Biochemist: Which surface of the target, an HU family DNA-binding protein from Bacteroidaceae, does this nanobody cover?

Target: MRKKELLTRIAHKTGKKRDDVRIIVEELIAEMKETMISGENIYIRGFGSFVTKKRASKIARNIKANCGFVVPSHNVAVFKPCKEFAGKVRGTI

Starting nanobody: QVQLVESGGGVVQPGRSLRLSCAASGSDSGLRLMGWYRQAPGKQRELVASIRRYDGYTNYADSVKGRFTISRDNSKNTMYLQMNSLKPEDTAVYYCYAFFLYYTSDGSYEDAHYWGQGTQVTVSS

Predicted starting complex, target first:
């Protein structure tokens, strides 16, 4: 399901103008991006969290040269569903 | 079309200060966020500090909290990074960054990301 289909369904369910729904949803997505790029996490009760995780530095071996080198740490953006939501998606609760 | 130009880098002794500047050219329409990133040799680029356009809210990497201060002068379209109590670990290329959102004719936001060319900061005794 694509964003445009979601907007249509939301407008229908709420009785709001599709243009007003689109503006609000676009701004929500924008605010979430801006927040995470700024270095902050997002926590939405009953849904989950949007966090950055650091990948740890590690030493890797160059098999041909038989030597080690450092793989640098980096940040990744991840969504962590809350327990209840994740359980329902898996079908375990 | 936005261009970012950094200045103020250099070589300094530990415990000294530097002030980086980032001059932005072009319209600031759609600007959401500016920030400073740095990249040390063999490391990935990391966020150092950010400042939000809407309310001026700032965020800092833990390694620079209390030592670095980000600010923005809206009248000059210029962002600054005041770097105090510099350590050898602060040695890196520092990049100015700007995050823009543009409203398109189809009613969506499109992301735009602008980077400066970088300015070298070297802290050595």
């Amino acid at each position: 399901m694509r964003k445009k289909e979601l907007l249509t369904r939301i407008a229908h369910k709420t009785g709001k103008k599709r243009d007003d729904v689109r503006i609000i949803v676009e701004e929500l997505i924008a605010e979430m991006k801006e927040t995470m790029i700024s270095g902050e996490n997002i926590y939405i009760r009953g849904f989950g969290s949007f966090v950055t995780k650091k990948r740890a530095s590690k030493i890797a071996r160059n098999i041909k040269a038989n030597c080690g080198f450092v793989v640098p740490s980096h940040n990744v953006a991840v969504f962590k569903p809350c327990k209840e939501f994740a359980g329902k998606v898996r079908g375990t609760i | 079309q936005v261009q970012l130009v950094e200045s103020g880098g250099g070589v300094v002794q530990p415990g000294r200060s530097l002030r980086l500047s980032c001059a932005a050219s072009g319209s600031d329409s759609g600007l959401r966020l500016m920030g400073w990133y740095r990249q040390a040799p063999g490391k990935q680029r990391e966020l150092v500090a950010s400042i939000r356009r809407y309310d001026g809210y700032t965020n800092y990497a833990d390694s620079v909290k209390g030592r670095f201060t980000i600010s923005r002068d809206n009248s000059k379209n210029t962002m600054y990074l005041q770097m105090n109590s510099l350590k050898p670990e602060d040695t890196a290329v520092y990049y100015c960054y700007a995050f823009f959102l543009y409203y398109t004719s189809d009613g969506s936001y499109e992301d735009a990301h602008y980077w400066g060319q970088g300015t070298q900061v070297t802290v050595s005794s």

Structural biologist: Mainly a glutamate-rich helix, from Arg22 to Ser38, and the following loop with Glu40. Numbering is sequential along each chain, without an antibody scheme. All structures and outcomes here are computed predictions, and none has been confirmed by experiment.

Biochemist: Take Y103R+Y109F, in CDR3. Tyr103 grazes target Ile23, while Tyr109 packs on Glu26 and Ala30 and hydrogen-bonds to Glu27.

Structural biologist: The variant ranks worse and has no reliable pose. Phenylalanine lacks the hydroxyl for that hydrogen bond, but either edit could be responsible.

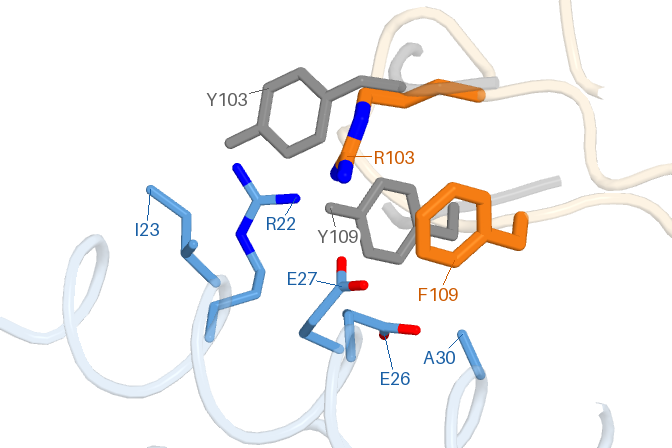
Y103R+Y109F near target Arg22, Ile23, Glu26, Glu27 and Ala30, with old side chains gray, new ones orange and target residues blue. Throughout, dashed lines are the polar contacts of just the one model drawn; the description keeps to bonds found in a majority of the models.

Biochemist: What about R32N+S108R? Arg32, in CDR1, forms salt bridges with target Glu27 and Glu34; Ser108 only brushes Lys3 and Glu26.

Structural biologist: Predicted binding is greatly reduced, and the nanobody cannot be placed with confidence. Short, neutral asparagine probably cannot replace those salt bridges, though Arg108 may contribute.

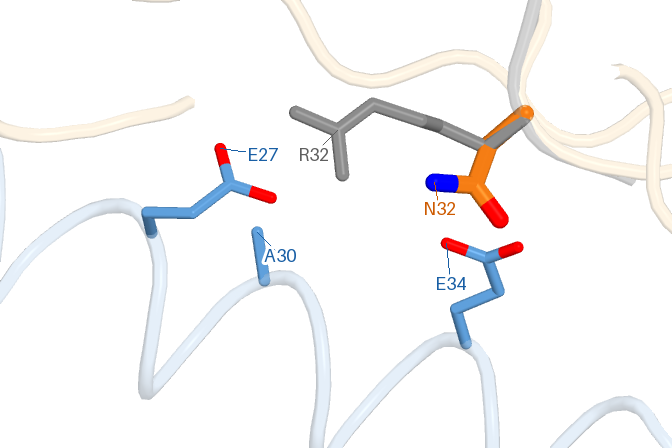
R32N, overlaid on the earlier pose, near target Glu27, Ala30 and Glu34.

Biochemist: And H113L? This CDR3 histidine just skims target Ile37.

Structural biologist: It ranks better and becomes the incumbent, the design that further edits build on. Leu113 makes no stable target contact, and the nanobody's Tyr97 stops packing on Ile37, so the contacts don't explain the gain.

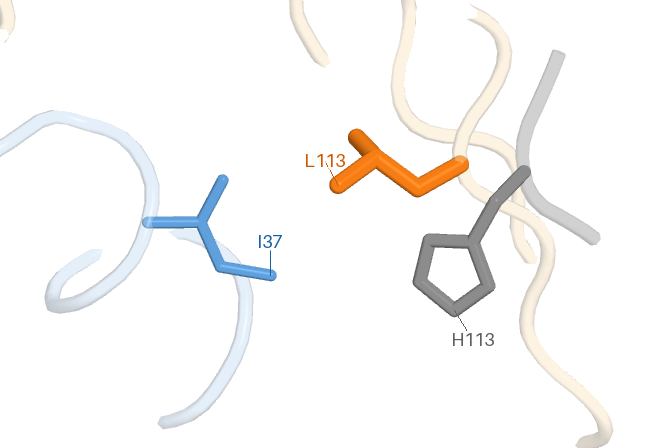
H113L near target Ile37.

Biochemist: In CDR2, Arg52 forms salt bridges with target Glu31 and Glu40 and hydrogen-bonds to Thr35. What does R52H do?

Structural biologist: It ranks far worse, with no dependable pose. Histidine is shorter and mostly uncharged, so it presumably cannot span those carboxylates.

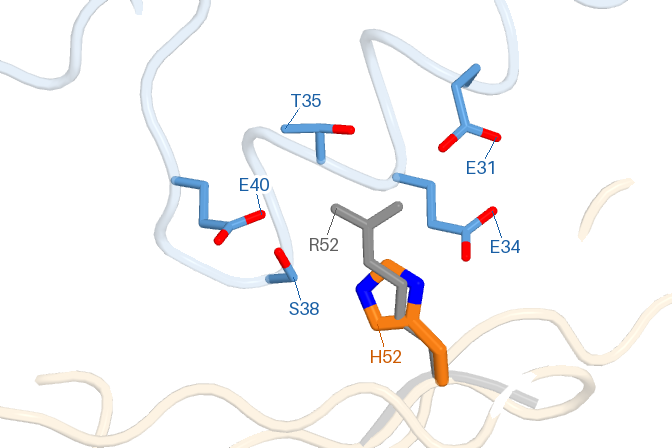
R52H, overlaid on the earlier pose, near target Glu31, Glu34, Thr35, Ser38 and Glu40.

Biochemist: Also in CDR2, Y54F+Y57R? Tyr54 has no stable contact; Tyr57 packs against target Glu40 and hydrogen-bonds to it.

Structural biologist: Predicted binding is improved, and both edits join the incumbent. Phe54 stays out of contact, while Arg57 keeps the packing and forms a salt bridge with Glu40. The nanobody's Arg52 also reaches target Glu34 and Ser38, and its Asn59 packs on Glu40, although its Tyr109 leaves Ala30. Charge pairing is a plausible cause, but neither edit is isolated.

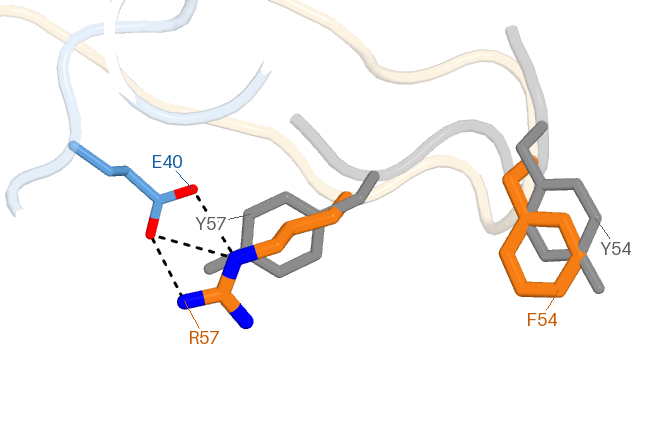
Y54F+Y57R with target Glu40.

Biochemist: How does R32F+L33F fare? Arg32 pairs with target Glu27 and Glu34, and Leu33 packs on Ile37 and Ser38.

Structural biologist: Much worse in the ranking, without a trustworthy pose. Lost charge at 32 seems likely to matter, and a ring at 33 may add crowding.

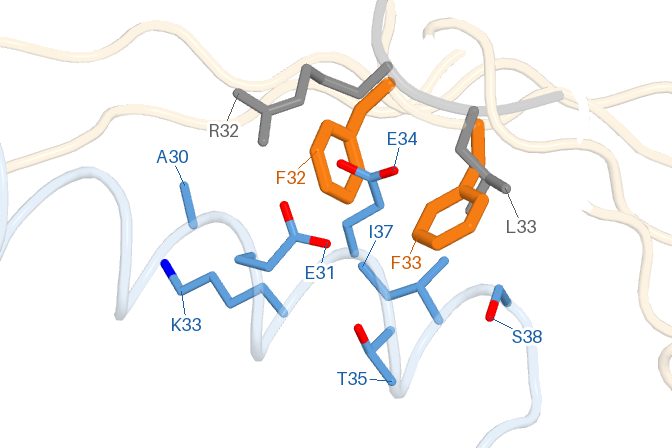
R32F+L33F, overlaid on the earlier pose, near target Ala30, Glu31, Lys33, Glu34, Thr35, Ile37 and Ser38.

Biochemist: D28I? Asp28, in CDR1, has no lasting contact with the target.

Structural biologist: Predicted binding is essentially unchanged, so the incumbent stays. Ile28 makes none either, which probably explains the indifference.

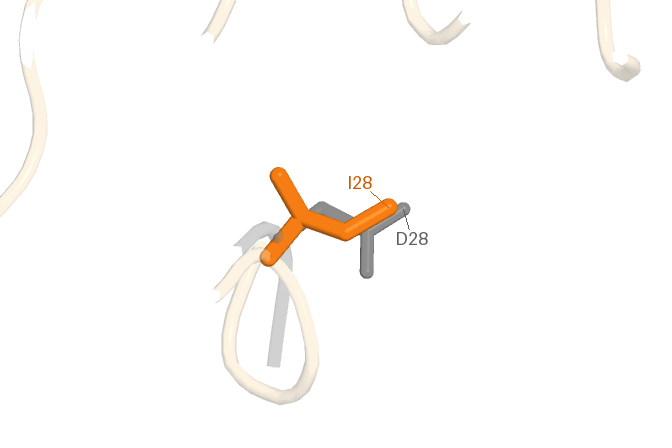
D28I, with no target residue close enough to draw.

Biochemist: Consider R32Y+Y103H. Arg32 has its salt bridges to target Glu27 and Glu34, and Tyr103 now hydrogen-bonds to Glu27.

Structural biologist: That sharply reduces predicted binding and leaves the pose uncertain. Asparagine, phenylalanine and tyrosine at 32 all accompany large losses, suggesting the charge matters, though each comes with another edit.

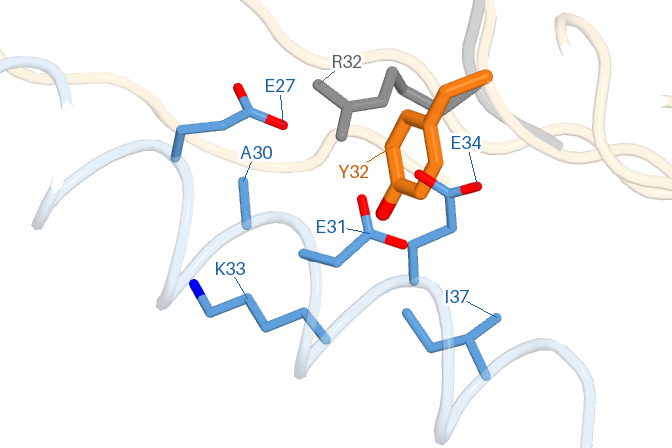
R32Y, overlaid on the earlier pose, near target Glu27, Ala30, Glu31, Lys33, Glu34 and Ile37.

Biochemist: What happens with L33D, where the leucine rests on target Ile37 and Ser38?

Structural biologist: The variant ranks far worse, and no convincing pose emerges. Aspartate would put a negative charge against a hydrophobic side chain and near target Glu34, probably a poor match for both.

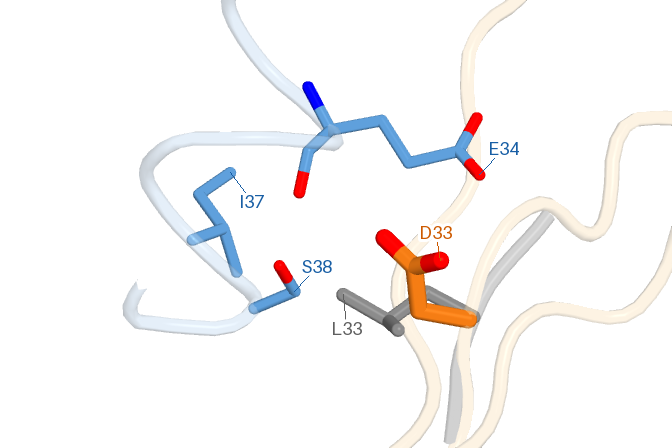
L33D, overlaid on the earlier pose, near target Glu34, Ile37 and Ser38.

Biochemist: And S50G+F99S? Ser50 packs on target Ser38 and hydrogen-bonds to its backbone; Phe99, in CDR3, lies against Glu34 and Ile37.

Structural biologist: Predicted binding is heavily reduced, with the placement unresolved. Both edits remove packing surface. I suspect the lost ring more, but cannot separate them.

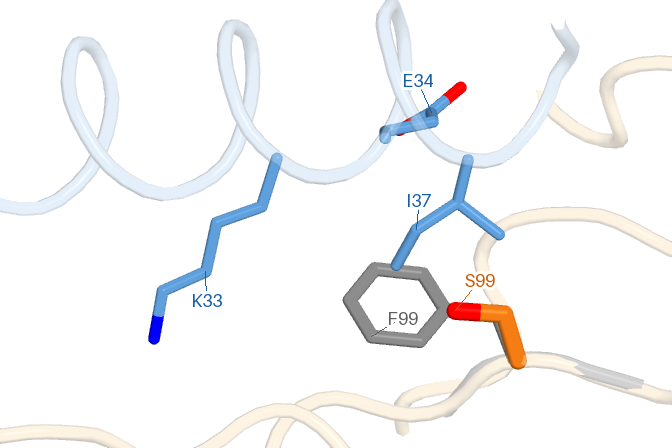
F99S, overlaid on the earlier pose, near target Lys33, Glu34 and Ile37.

Biochemist: What of F99M+G107Y? Phe99 covers target Glu34 and Ile37, and Gly107 lightly touches Arg22 and Glu26.

Structural biologist: This ranks far worse too, again without a secure pose. Flexible methionine may be a poor substitute for a flat ring, or tyrosine may disturb the loop where glycine sat.

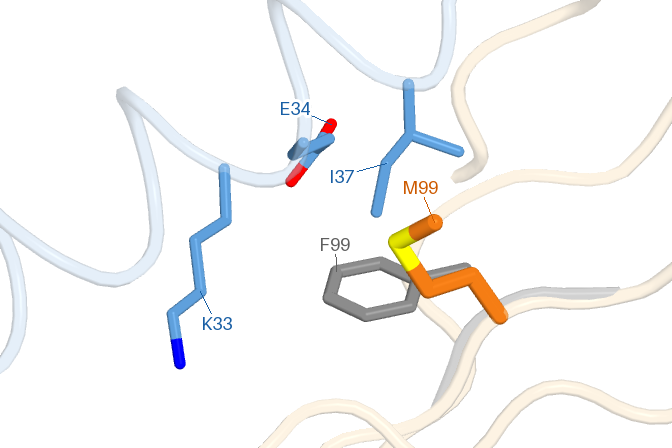
F99M, overlaid on the earlier pose, near target Lys33, Glu34 and Ile37.

Biochemist: S50A removes the hydroxyl that bonds to the backbone of target Ser38. What follows?

Structural biologist: Predicted binding is about the same, and the incumbent keeps serine. Ala50 still packs on Ser38, though both it and the nanobody's Arg52 lose their hydrogen bonds there. Those bonds appear dispensable, which points toward F99S in the earlier pair, although glycine is not alanine.

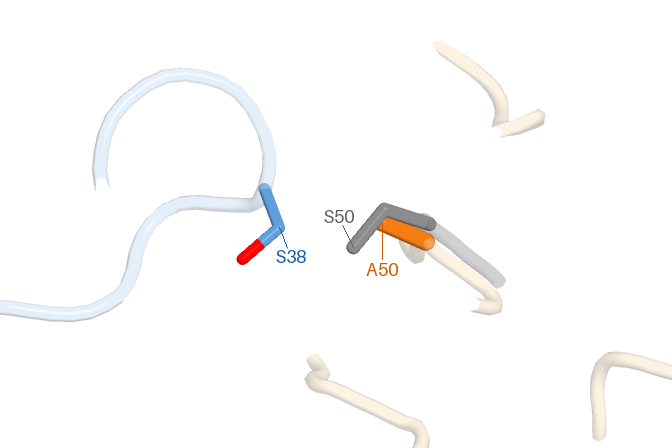
S50A beside target Ser38.

Biochemist: Then F100Y+L101V, in CDR3? Phe100 has no stable contact, and Leu101 packs on target Ala30.

Structural biologist: The pair ranks better and is carried forward. Tyr100 remains out of contact and Val101 still packs on Ala30. The nanobody's Tyr97 regains Ile37, and its Tyr109 regains Ala30. Smaller valine may let the loop settle against the helix, but Tyr100 could also shape it.

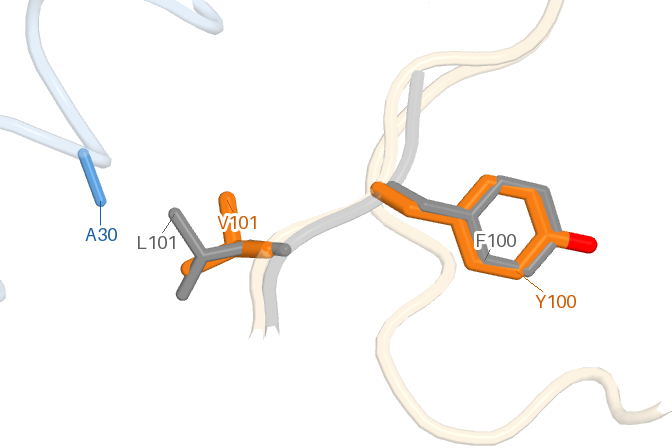
F100Y+L101V with target Ala30.

Biochemist: How about R52L+G107I? Arg52 now pairs with target Glu31, Glu34 and Glu40 and hydrogen-bonds to Thr35 and Ser38. Gly107 skims Arg22 and Glu26.

Structural biologist: Predicted binding is greatly reduced. Leu52 merely packs on Glu34, Ile107 grazes Glu26, and the nanobody's Arg57 and Asn59 stop packing on Glu40. As with histidine, losing the polar network at 52 is the likely cause, though Ile107 may add to it.

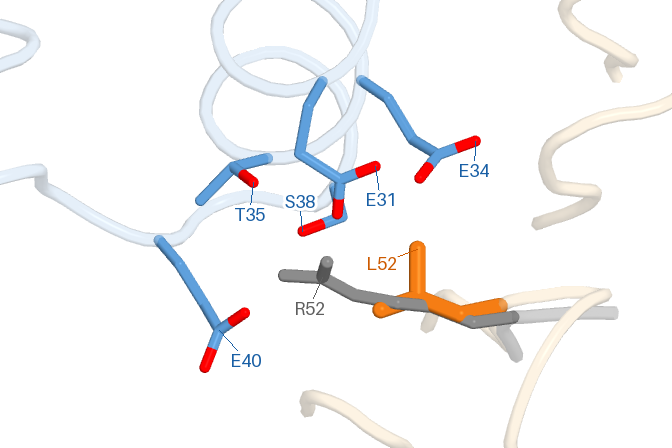
R52L near target Glu31, Glu34, Thr35, Ser38 and Glu40.

Biochemist: D28I+E110D? Neither Asp28 nor Glu110 holds a contact with the target.

Structural biologist: The ranking hardly moves, so neither is kept. Both replacements likewise stay off the interface.

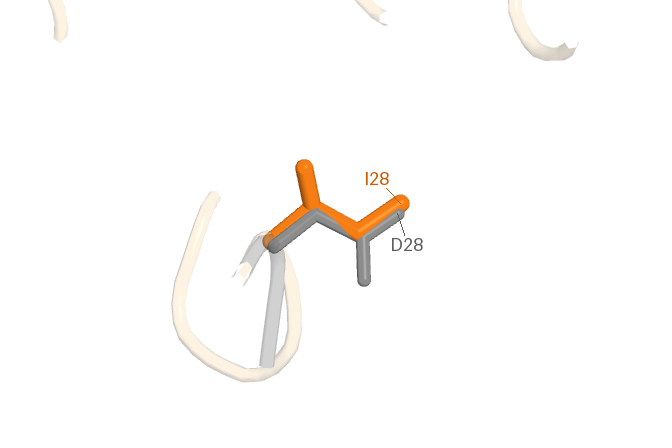
D28I, with no target residue within drawing range.

Biochemist: And Y103S+Y109K? Tyr103 hydrogen-bonds to target Glu27, while Tyr109 packs on Glu26, Ala30 and Lys33.

Structural biologist: Predicted binding is roughly unchanged, and the incumbent stands. Ser103 loses contact, as does the packing of nanobody Tyr97 on Ile37. Lys109, however, packs on Glu26 and forms a salt bridge with Glu27, which may offset the losses. Unlike the earlier phenylalanine, lysine offers that glutamate a polar partner.

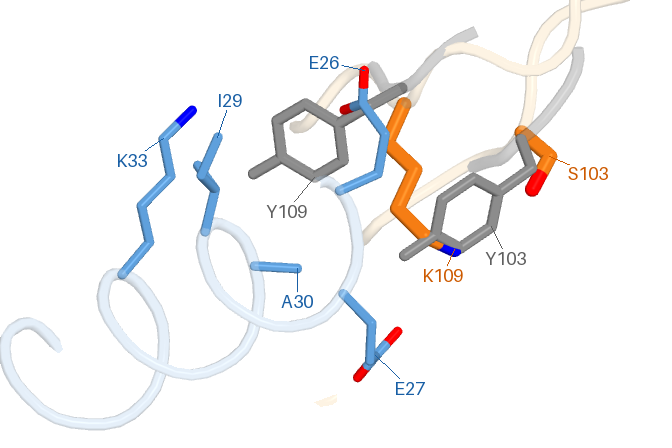
Y103S+Y109K near target Glu26, Glu27, Ile29, Ala30 and Lys33.

Biochemist: What about L33F+G107K? Leu33 now packs on target Glu34, Ile37 and Ser38, and Gly107 brushes Arg22 and Glu26.

Structural biologist: It ranks worse. Phe33 keeps the same partners and the backbone of Lys107 hydrogen-bonds to Arg22, but the nanobody's Arg52 loses its salt bridge with Glu34. The ring may crowd that region, or the loop may prefer glycine.

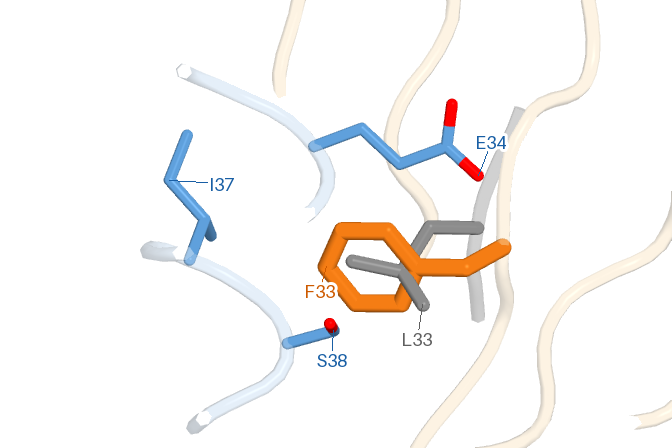
L33F near target Glu34, Ile37 and Ser38.

Biochemist: And D28I alone on this incumbent, where Asp28 still has no stable contact?

Structural biologist: Predicted binding is effectively unchanged, and it is not adopted. Ile28 stays clear of the target. The salt bridge from nanobody Arg52 to Glu34 disappears here too, so that loss alone probably doesn't explain the previous result.

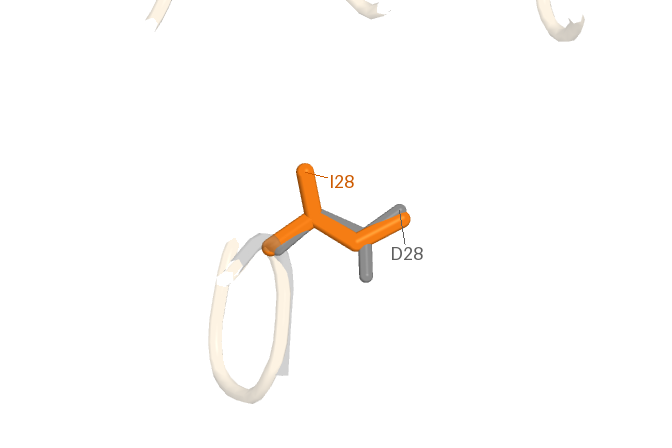
D28I, with no target residue near enough to show.

Biochemist: E110D by itself? Glu110 has no steady partner on the target.

Structural biologist: It ranks level with the incumbent, which stays. Asp110 keeps the charge and also lacks a partner, so little seems to change.

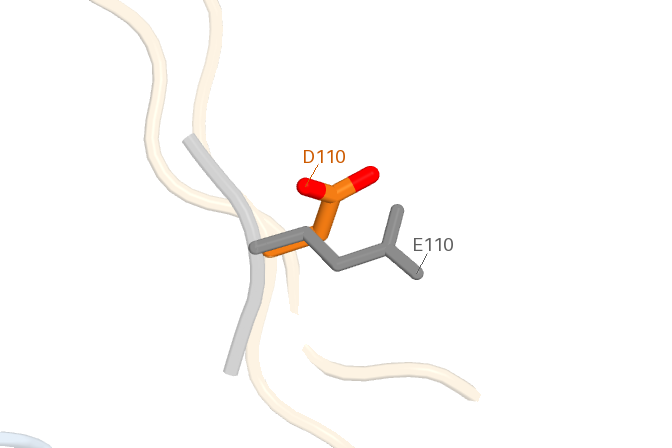
E110D, with no target residue close enough to draw.

Biochemist: Which design is best overall?

Structural biologist: The one carrying Y54F+Y57R+F100Y+L101V+H113L. It ranks far better than the start and has a confidently predicted interface.

Final nanobody: QVQLVESGGGVVQPGRSLRLSCAASGSDSGLRLMGWYRQAPGKQRELVASIRRFDGRTNYADSVKGRFTISRDNSKNTMYLQMNSLKPEDTAVYYCYAFYVYYTSDGSYEDALYWGQGTQVTVSS

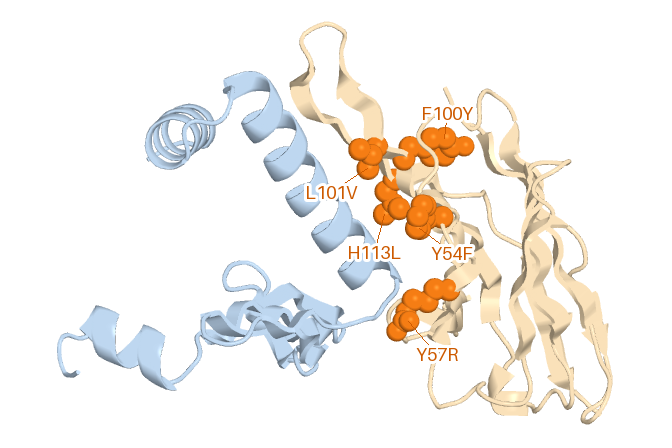
The final complex, with the target pale blue, the nanobody pale orange and side chains that differ from the start as orange spheres.

Biochemist: So what does this target want from a binder?

Structural biologist: The predictions favor long, positive side chains facing its glutamates: nanobody Arg52 at Glu31, Glu34 and Glu40, Arg32 at Glu27 and Glu34, and Arg57 at Glu40. The evidence is cleanest for Arg52. They also favor hydrophobic packing along the helix, with Leu33 and Phe99 over target Ile37, and compact Val101 on Ala30.

Around that core, nanobody Asp111 pairs with target Lys33 and framework Gln44 meets His74, though neither is tested. Position 50 accepts serine or alanine, the tyrosines at 103 and 109 can give way together to serine and lysine, and 28 and 110 tolerate the edits tried.

The predictions argue against replacing Arg52 or putting an acid at 33. Less certainly, since those edits come in pairs, they disfavor losing Arg32 or Phe99, adding a ring at 33, and placing bulk at 107.